Designing a minibinder for an Apple domain-containing protein

A proline, its side chain closed into a rigid ring, sits in a surface loop of our target, an Apple domain-containing protein from Bradyrhizobium. Nearby, another loop mixes nonpolar residues with arginines.

The target sequence is: MHLRHLIVASVVLITFGQFDPASAQDAFSTNIDRPGADYRSFDTYEDAQACRQTCNREMPRCRAWTYVKAPANWHGLQQPPARCWLKSIVPRARANPCCISGVSGGQRID

The starting design is an 88-residue minibinder: MIYLIAVNIFALDEKGNFLKSAFSEKEVDINSLEELKEEVAKSALKVLKENKLEKYPAEIDVYIDGELAREFEASGKTLKEEVEKAFA

Structure prediction before any mutation:
Amino acid sequence: MHLRHLIVASVVLITFGQFDPASAQDAFSTNIDRPGADYRSFDTYEDAQACRQTCNREMPRCRAWTYVKAPANWHGLQQPPARCWLKSIVPRARANPCCISGVSGGQRID
Amino acid sequence: MIYLIAVNIFALDEKGNFLKSAFSEKEVDINSLEELKEEVAKSALKVLKENKLEKYPAEIDVYIDGELAREFEASGKTLKEEVEKAFA
Repeated sequence: MHLRHLIVASVVLITFGQFDPASAQDAFSTNIDRPGADYRSFDTYEDAQACRQTCNREMPRCRAWTYVKAPANWHGLQQPPARCWLKSIVPRARANPCCISGVSGGQRID
Repeated sequence: MIYLIAVNIFALDEKGNFLKSAFSEKEVDINSLEELKEEVAKSALKVLKENKLEKYPAEIDVYIDGELAREFEASGKTLKEEVEKAFA
């Protein structure tokens, strides 16, 4: 009746330790923009994961990225490109359906 | 000490809708809180003027060495006062 209830509480604490919410949640966020601090951008027909990978390759300069989705073009015209924006600091996240965004690495290099 | 001071500005129109963002960063020798406040106000005002955003309300984020240090709202008119409040 006595000590077995303490073991259940310990398991709950371990469950929180398995989750790395800052790294995983910030790396790739749908319907989130991070406006500002752009040092370069480019049009692309690739997806948001490619934008993320480009930012990761440009670390430590690239600290965050925003992928602006291609506009819907439903009249049969050639699909316009999306745009990848690379950022030198981590701007505040703002809800916006235009966009997928993320934080690279999260570690500063001095 | 030398710090990298950056301001990221998110301007709003009269209805509160997003209008435009603007950014600057600069290494500055800062040796007191008063010098920090002066530099932030100067940098933010310069960014607002260069982008013709002085008359609009803006959300202003201040970064020191790449880390978010303060966030506040101001226009060109209220900027000095709001910087004082933000770093009080």

All structures and effects on binding described here come from computation, not from experiment. Each trial mutates the incumbent, the best design so far, and is judged against it. At the outset, the model cannot place the binder on the target with any confidence.

Trial 1 makes F23T in the binder's second strand, and the mutation is computed to be unfavorable. A large aromatic ring gives way to a small polar side chain. Neither version has a dependable position on the target, so contacts cannot explain the difference.

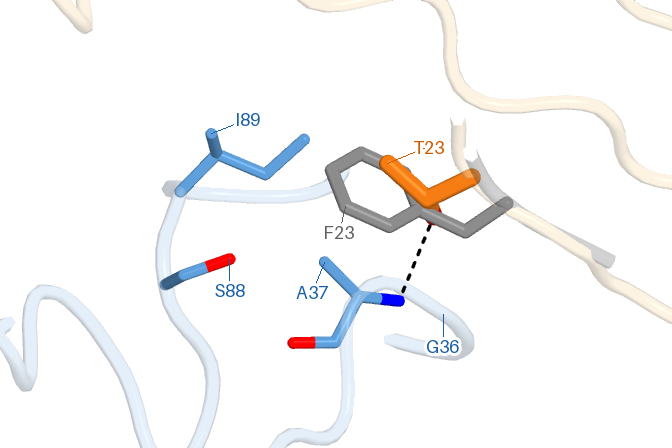
F23T near target Gly36, Ala37, Ser88 and Ile89, with the old side chain in gray, the new one in orange and target residues in blue. Dashes in these pictures mark polar contacts in a single prediction; only those that persist from model to model count as bonds in the text.

Trial 2 tries E67R in the fourth strand, leaving the design less likely to bind, by the model. The charge turns from negative to positive, but there is still no reliable interface to interpret.

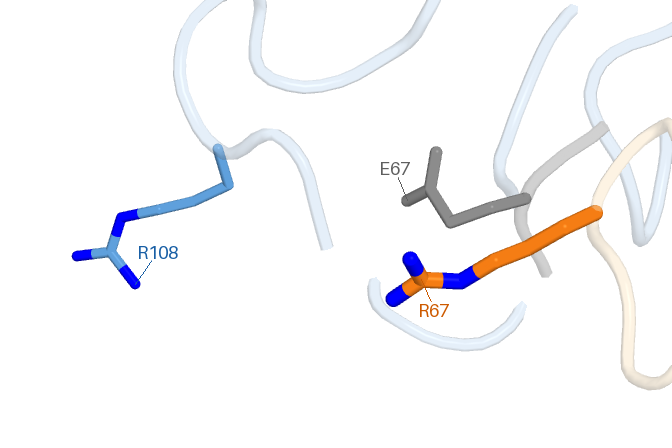
E67R, shown with target Arg108.

Trial 3 combines N8D in the first strand with E67K, and the pair is computed to be unfavorable. One position gains an acid while the other trades an acid for a base. Placement remains uncertain, and the starting design stays the incumbent.

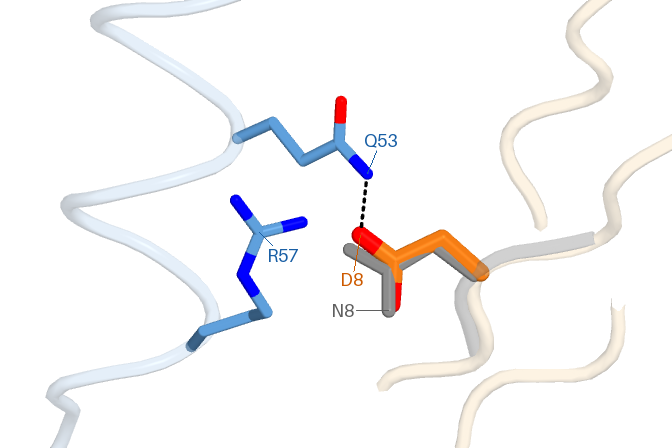
N8D with target Gln53 and Arg57, the two binders superimposed.

Trial 4 makes F10L in the first strand, and the model finds the design more likely to bind. A defined complex appears, with binder Leu10 resting against target Pro35 and Arg94. Leucine keeps the nonpolar character of phenylalanine with less bulk, which may suit the space between these loop residues. F10L is carried forward.

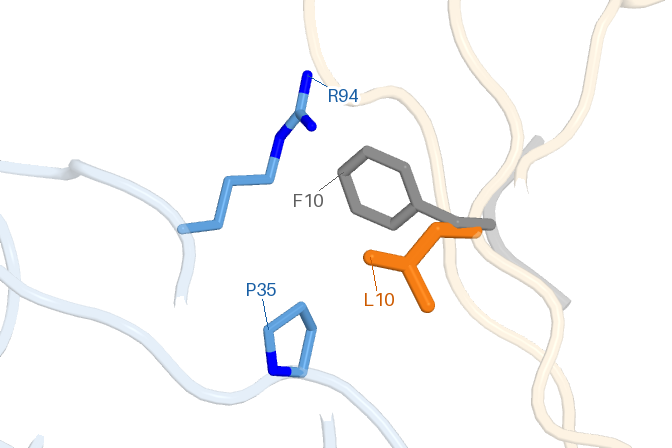
F10L beside target Pro35 and Arg94.

Trial 5 pairs L10D with S21R, a combination computed to be strongly unfavorable. In the incumbent, Leu10 lies against target Pro35 and Arg94, while Ser21, on the binder's second strand, just grazes target Pro35 and Gly36. The variant has no clear placement. Aspartate may be costly to bury against proline, or arginine may crowd the loop.

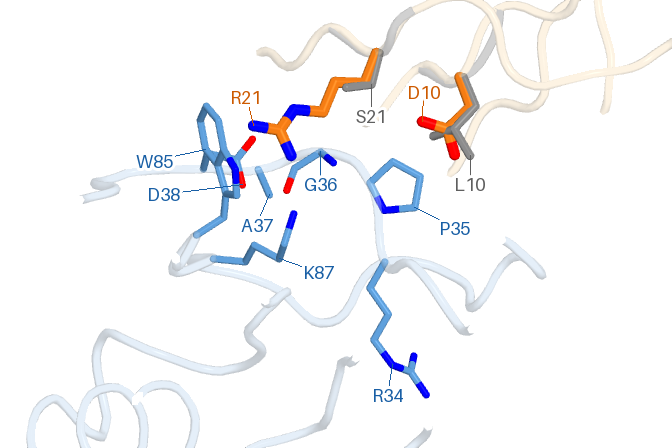
S21R and L10D overlaid on the earlier complex, near target Arg34, Pro35, Gly36, Ala37 and Asp38.

Trial 6 introduces E59R and Y63F in the third strand, and by the model binding becomes far less likely. Binder Glu59 had formed salt bridges with target Arg92 and Arg94, while binder Tyr63 lay against target Ile89 and hydrogen-bonded to the backbone of Val90. No trustworthy complex remains. Arginine would face like charges, and phenylalanine lacks the hydroxyl for that hydrogen bond, so either mutation could be responsible.

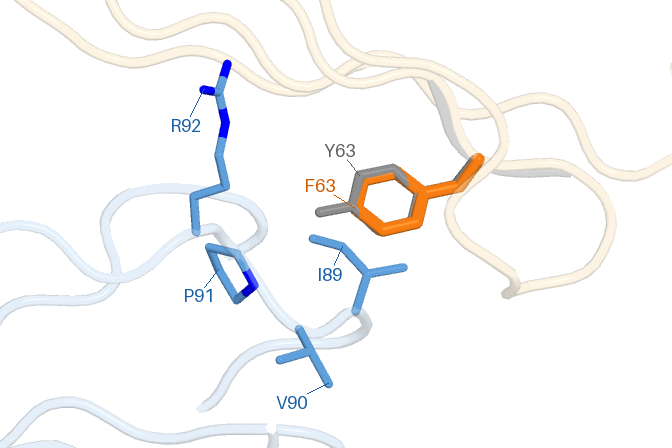
Y63F overlaid on the earlier complex, with target Ile89, Val90, Pro91 and Arg92.

Trial 7 tests L10R with F23E, and the computed effect is very unfavorable. The incumbent's Phe23 covers target Ala37 and Ile89, much as its Leu10 covers target Pro35. With both replaced, the model no longer settles on an arrangement. Charged groups probably make poor covers for these nonpolar surfaces, and target Arg94 may repel the new arginine.

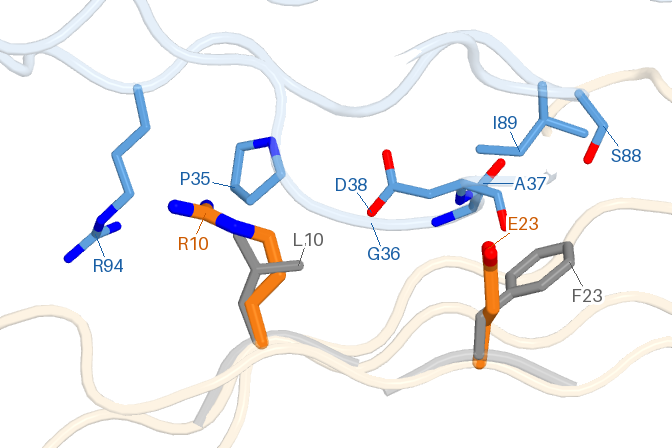
L10R and F23E overlaid on the earlier complex, near target Pro35, Ala37, Ile89 and Arg94.

Trial 8 makes N8Q and E59Q, giving a design much less likely to bind, by the model. Binder Asn8 had touched target Gly36 and hydrogen-bonded to the backbone of Pro35 and Ala37. Glutamine offers the same amide on a longer arm and may overshoot. E59Q, meanwhile, removes the charge that paired with target Arg92 and Arg94. The variant cannot be reliably placed, and this trial does not separate the two effects.

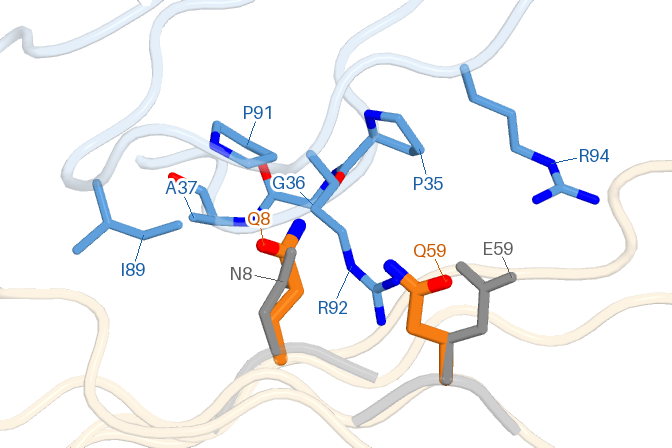
N8Q and E59Q overlaid on the earlier complex, near target Pro35, Gly36, Ala37, Arg92 and Arg94.

Trial 9 brings G66A together with F72H and is computed to be highly unfavorable. Gly66, in a binder loop, only brushes target Arg63 and Ile89, and Phe72, in the binder's fourth strand, has no lasting contact with the target. Such sparse contacts do not explain why the complex becomes uncertain; an effect on the binder's own fold is possible. The incumbent still carries only F10L.

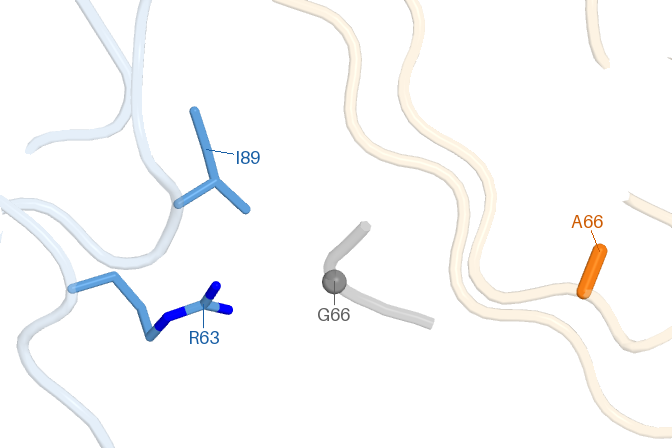
G66A overlaid on the earlier complex, with target Arg63 and Ile89.

Trial 10 combines L10H and G66E, and the design is far more likely to bind, by the model. Binder His10 keeps leucine's contact with target Pro35 and Arg94, reaches Arg92, and adds hydrogen bonds to Arg94 and the Pro35 backbone. Its compact ring offers both a flat face and polar nitrogens. Binder Glu66 forms a salt bridge with target Arg63 and leans on Ile89. Elsewhere, binder Asn8 loses its contacts with target Gly36 and Ala37, and binder Glu71 stops packing against target Arg92. Both mutations are carried forward, though this comparison cannot divide the credit.

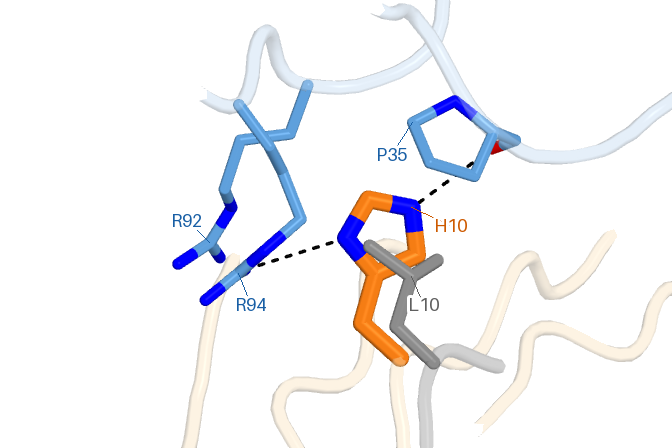
L10H among target Pro35, Arg92 and Arg94.

Trial 11 makes H10M alone, which is computed to be strongly unfavorable. Binder Met10 touches only target Pro35, with none of histidine's hydrogen bonds, and binder Phe18 loses contact with target Arg94. The contacts that binder Asn8 and Glu71 gave up in the previous trial return, but do not compensate. This single mutation shows that histidine matters to the prediction, probably because it joins packing with hydrogen bonding.

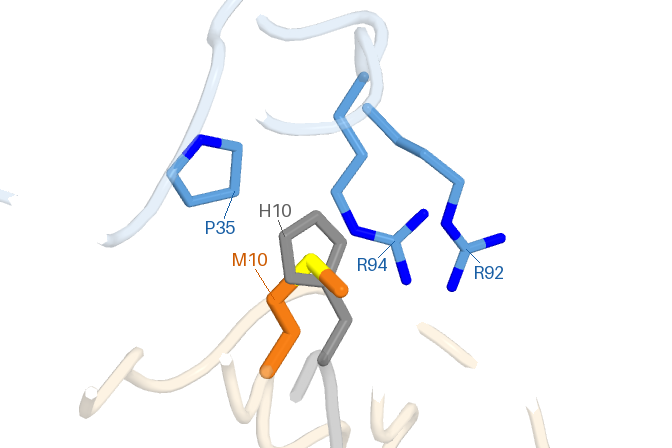
H10M with target Pro35, Arg92 and Arg94.

Trial 12 tries F23I with Y63F, and the model rates binding as much less likely. The incumbent's Phe23 sits over target Ala37 and Ile89, and its Tyr63 lies along target Ile89 and Val90, hydrogen-bonding to the latter's backbone. The variant has no dependable interface. Both positions remain hydrophobic, which suggests that the flat ring at 23, the hydroxyl at 63, or both supply something more specific.

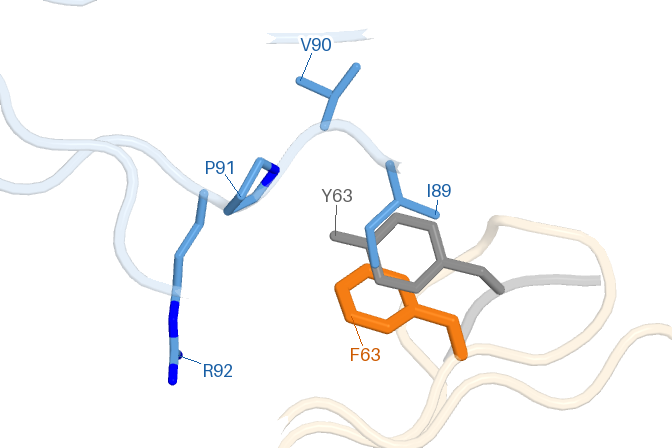
Y63F beside target Ile89, Val90, Pro91 and Arg92.

Trial 13 pairs E59Q with E66G, and the result is computed to be favorable. Binder Gln59 stays against target Arg92 and hydrogen-bonds to Arg94, in place of glutamate's salt bridges. The binder's restored Gly66 gives up the salt bridge to target Arg63 and the contact with Ile89, but its backbone now hydrogen-bonds to Arg63. Charged groups pay heavily to shed water, so neutral contacts may serve as well here, although neither mutation is isolated. E59Q also appeared in trial 8, which casts suspicion on N8Q there, with the caveat that binder residue 10 has since changed. This variant becomes the incumbent.

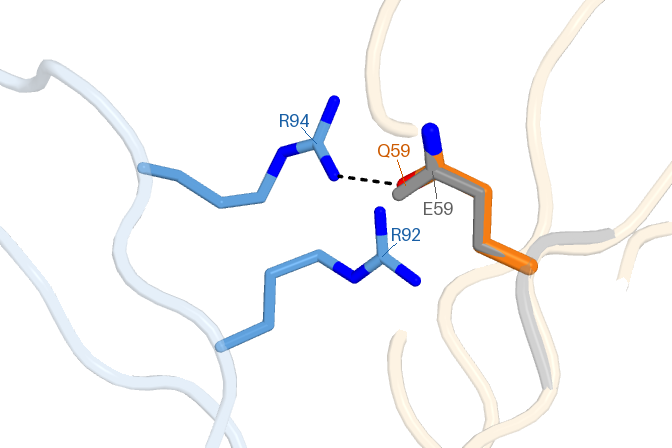
E59Q with target Arg92 and Arg94, the two binders superimposed.

Trial 14 introduces H10D and S21H, making binding far less likely, by the model. Binder His10 had engaged target Pro35, Arg92 and Arg94, with binder Ser21 tucked against the same proline. No clear complex is predicted afterward. Aspartate might attract arginines but cannot reproduce a ring's packing, and histidine may be too large for the serine's place.

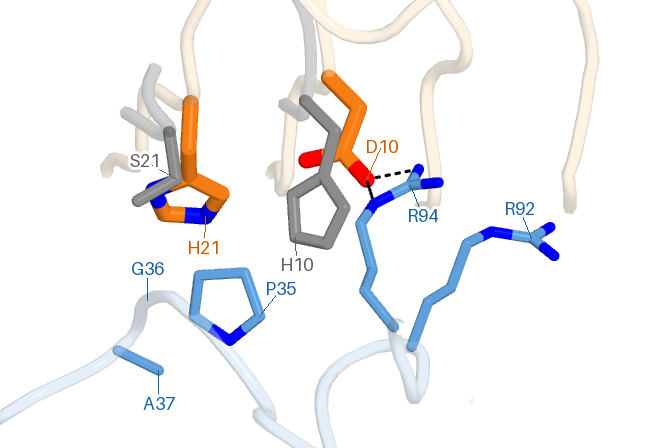
H10D and S21H near target Pro35, Gly36, Ala37, Arg92 and Arg94.

Trial 15 tests Y63L with R70K, for a large unfavorable change in computed binding. The binder's placement becomes unreliable. Its Arg70, in the fourth strand, had no persistent target contact, and lysine keeps the charge. The likelier cause is therefore the loss of tyrosine's ring against target Ile89 and Val90 and of its hydrogen bond to the backbone there.

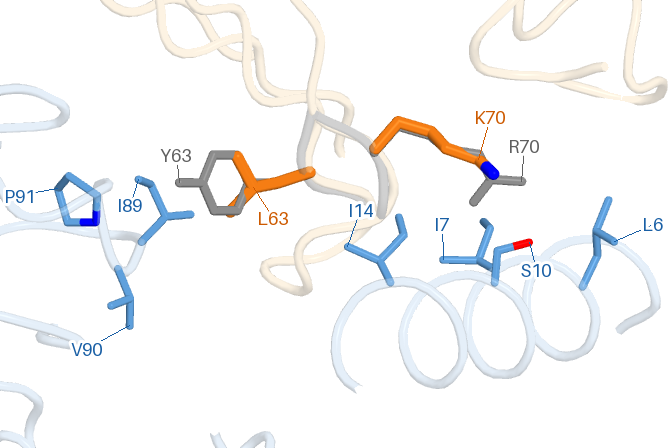
Y63L and R70K overlaid on the earlier complex, with target residues including Ile89, Val90 and Pro91.

Trial 16 makes F18H in a binder loop, and the model finds the design much less likely to bind. Binder Phe18 had rested on target Pro35 and Arg94, whereas the variant has no well-defined position. Histidine is smaller and more polar, so this spot seems to need a broad nonpolar ring, even though histidine suits binder position 10 against the same target residues.

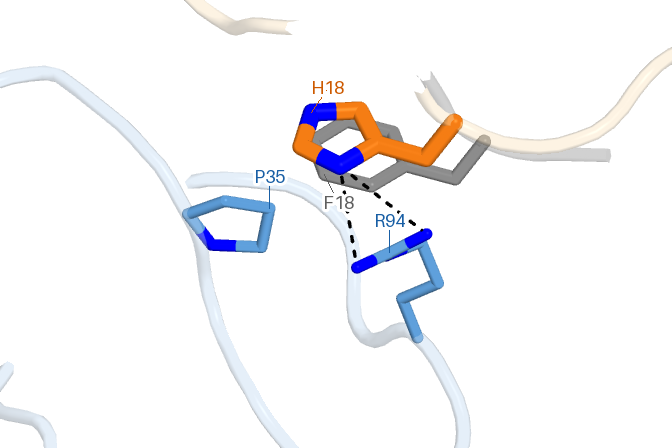
F18H beside target Pro35 and Arg94.

The best design overall is the incumbent from trial 13: MIYLIAVNIHALDEKGNFLKSAFSEKEVDINSLEELKEEVAKSALKVLKENKLEKYPAQIDVYIDGELAREFEASGKTLKEEVEKAFA

It differs from the start only by F10H and E59Q, since position 66 has returned to glycine. By the model, it is far more likely to bind than the starting design, and its interface is predicted with confidence.

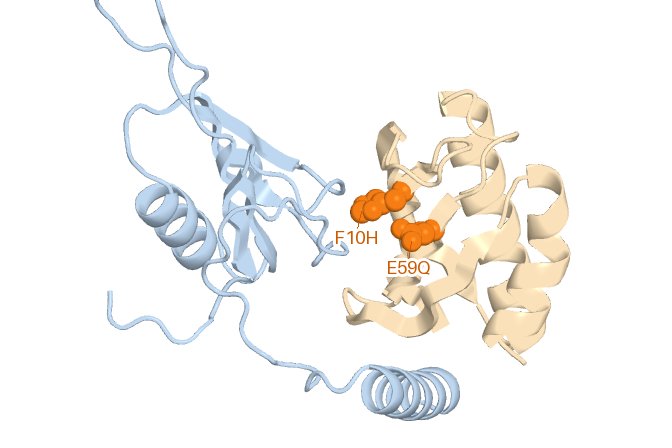
The whole final complex, with the target in pale blue, the binder in pale orange and side chains that differ from the start as orange spheres.

Against this target, the predictions favor a binder that surrounds Pro35 and hydrogen-bonds to the exposed loop backbone. Histidine is the best residue tried at binder position 10, where it both packs and hydrogen-bonds between target Pro35 and Arg94. Binder Phe18 adds a nonpolar ring against the same pair. Single mutations support both choices.

The remaining preferences rest mostly on paired mutations and modelled contacts. On the binder, they point to a short amide at 8 for the target's Pro35 backbone, a small residue at 21, phenylalanine at 23 over target Ala37 and Ile89, and tyrosine at 63 to cover target Ile89 and reach the Val90 backbone. Binder Asp61 and Glu71 form salt bridges with target Arg92, though neither is tested by mutation. Not every target arginine needs an acid: with His10 present, the binder is predicted to do better with neutral Gln59 and Gly66 together than with glutamate at both.

The predictions argue against aspartate, arginine or methionine at binder position 10, histidine at 18, bulk at 21, a positive charge at 59, and removing the ring at 23 or the hydroxyl at 63.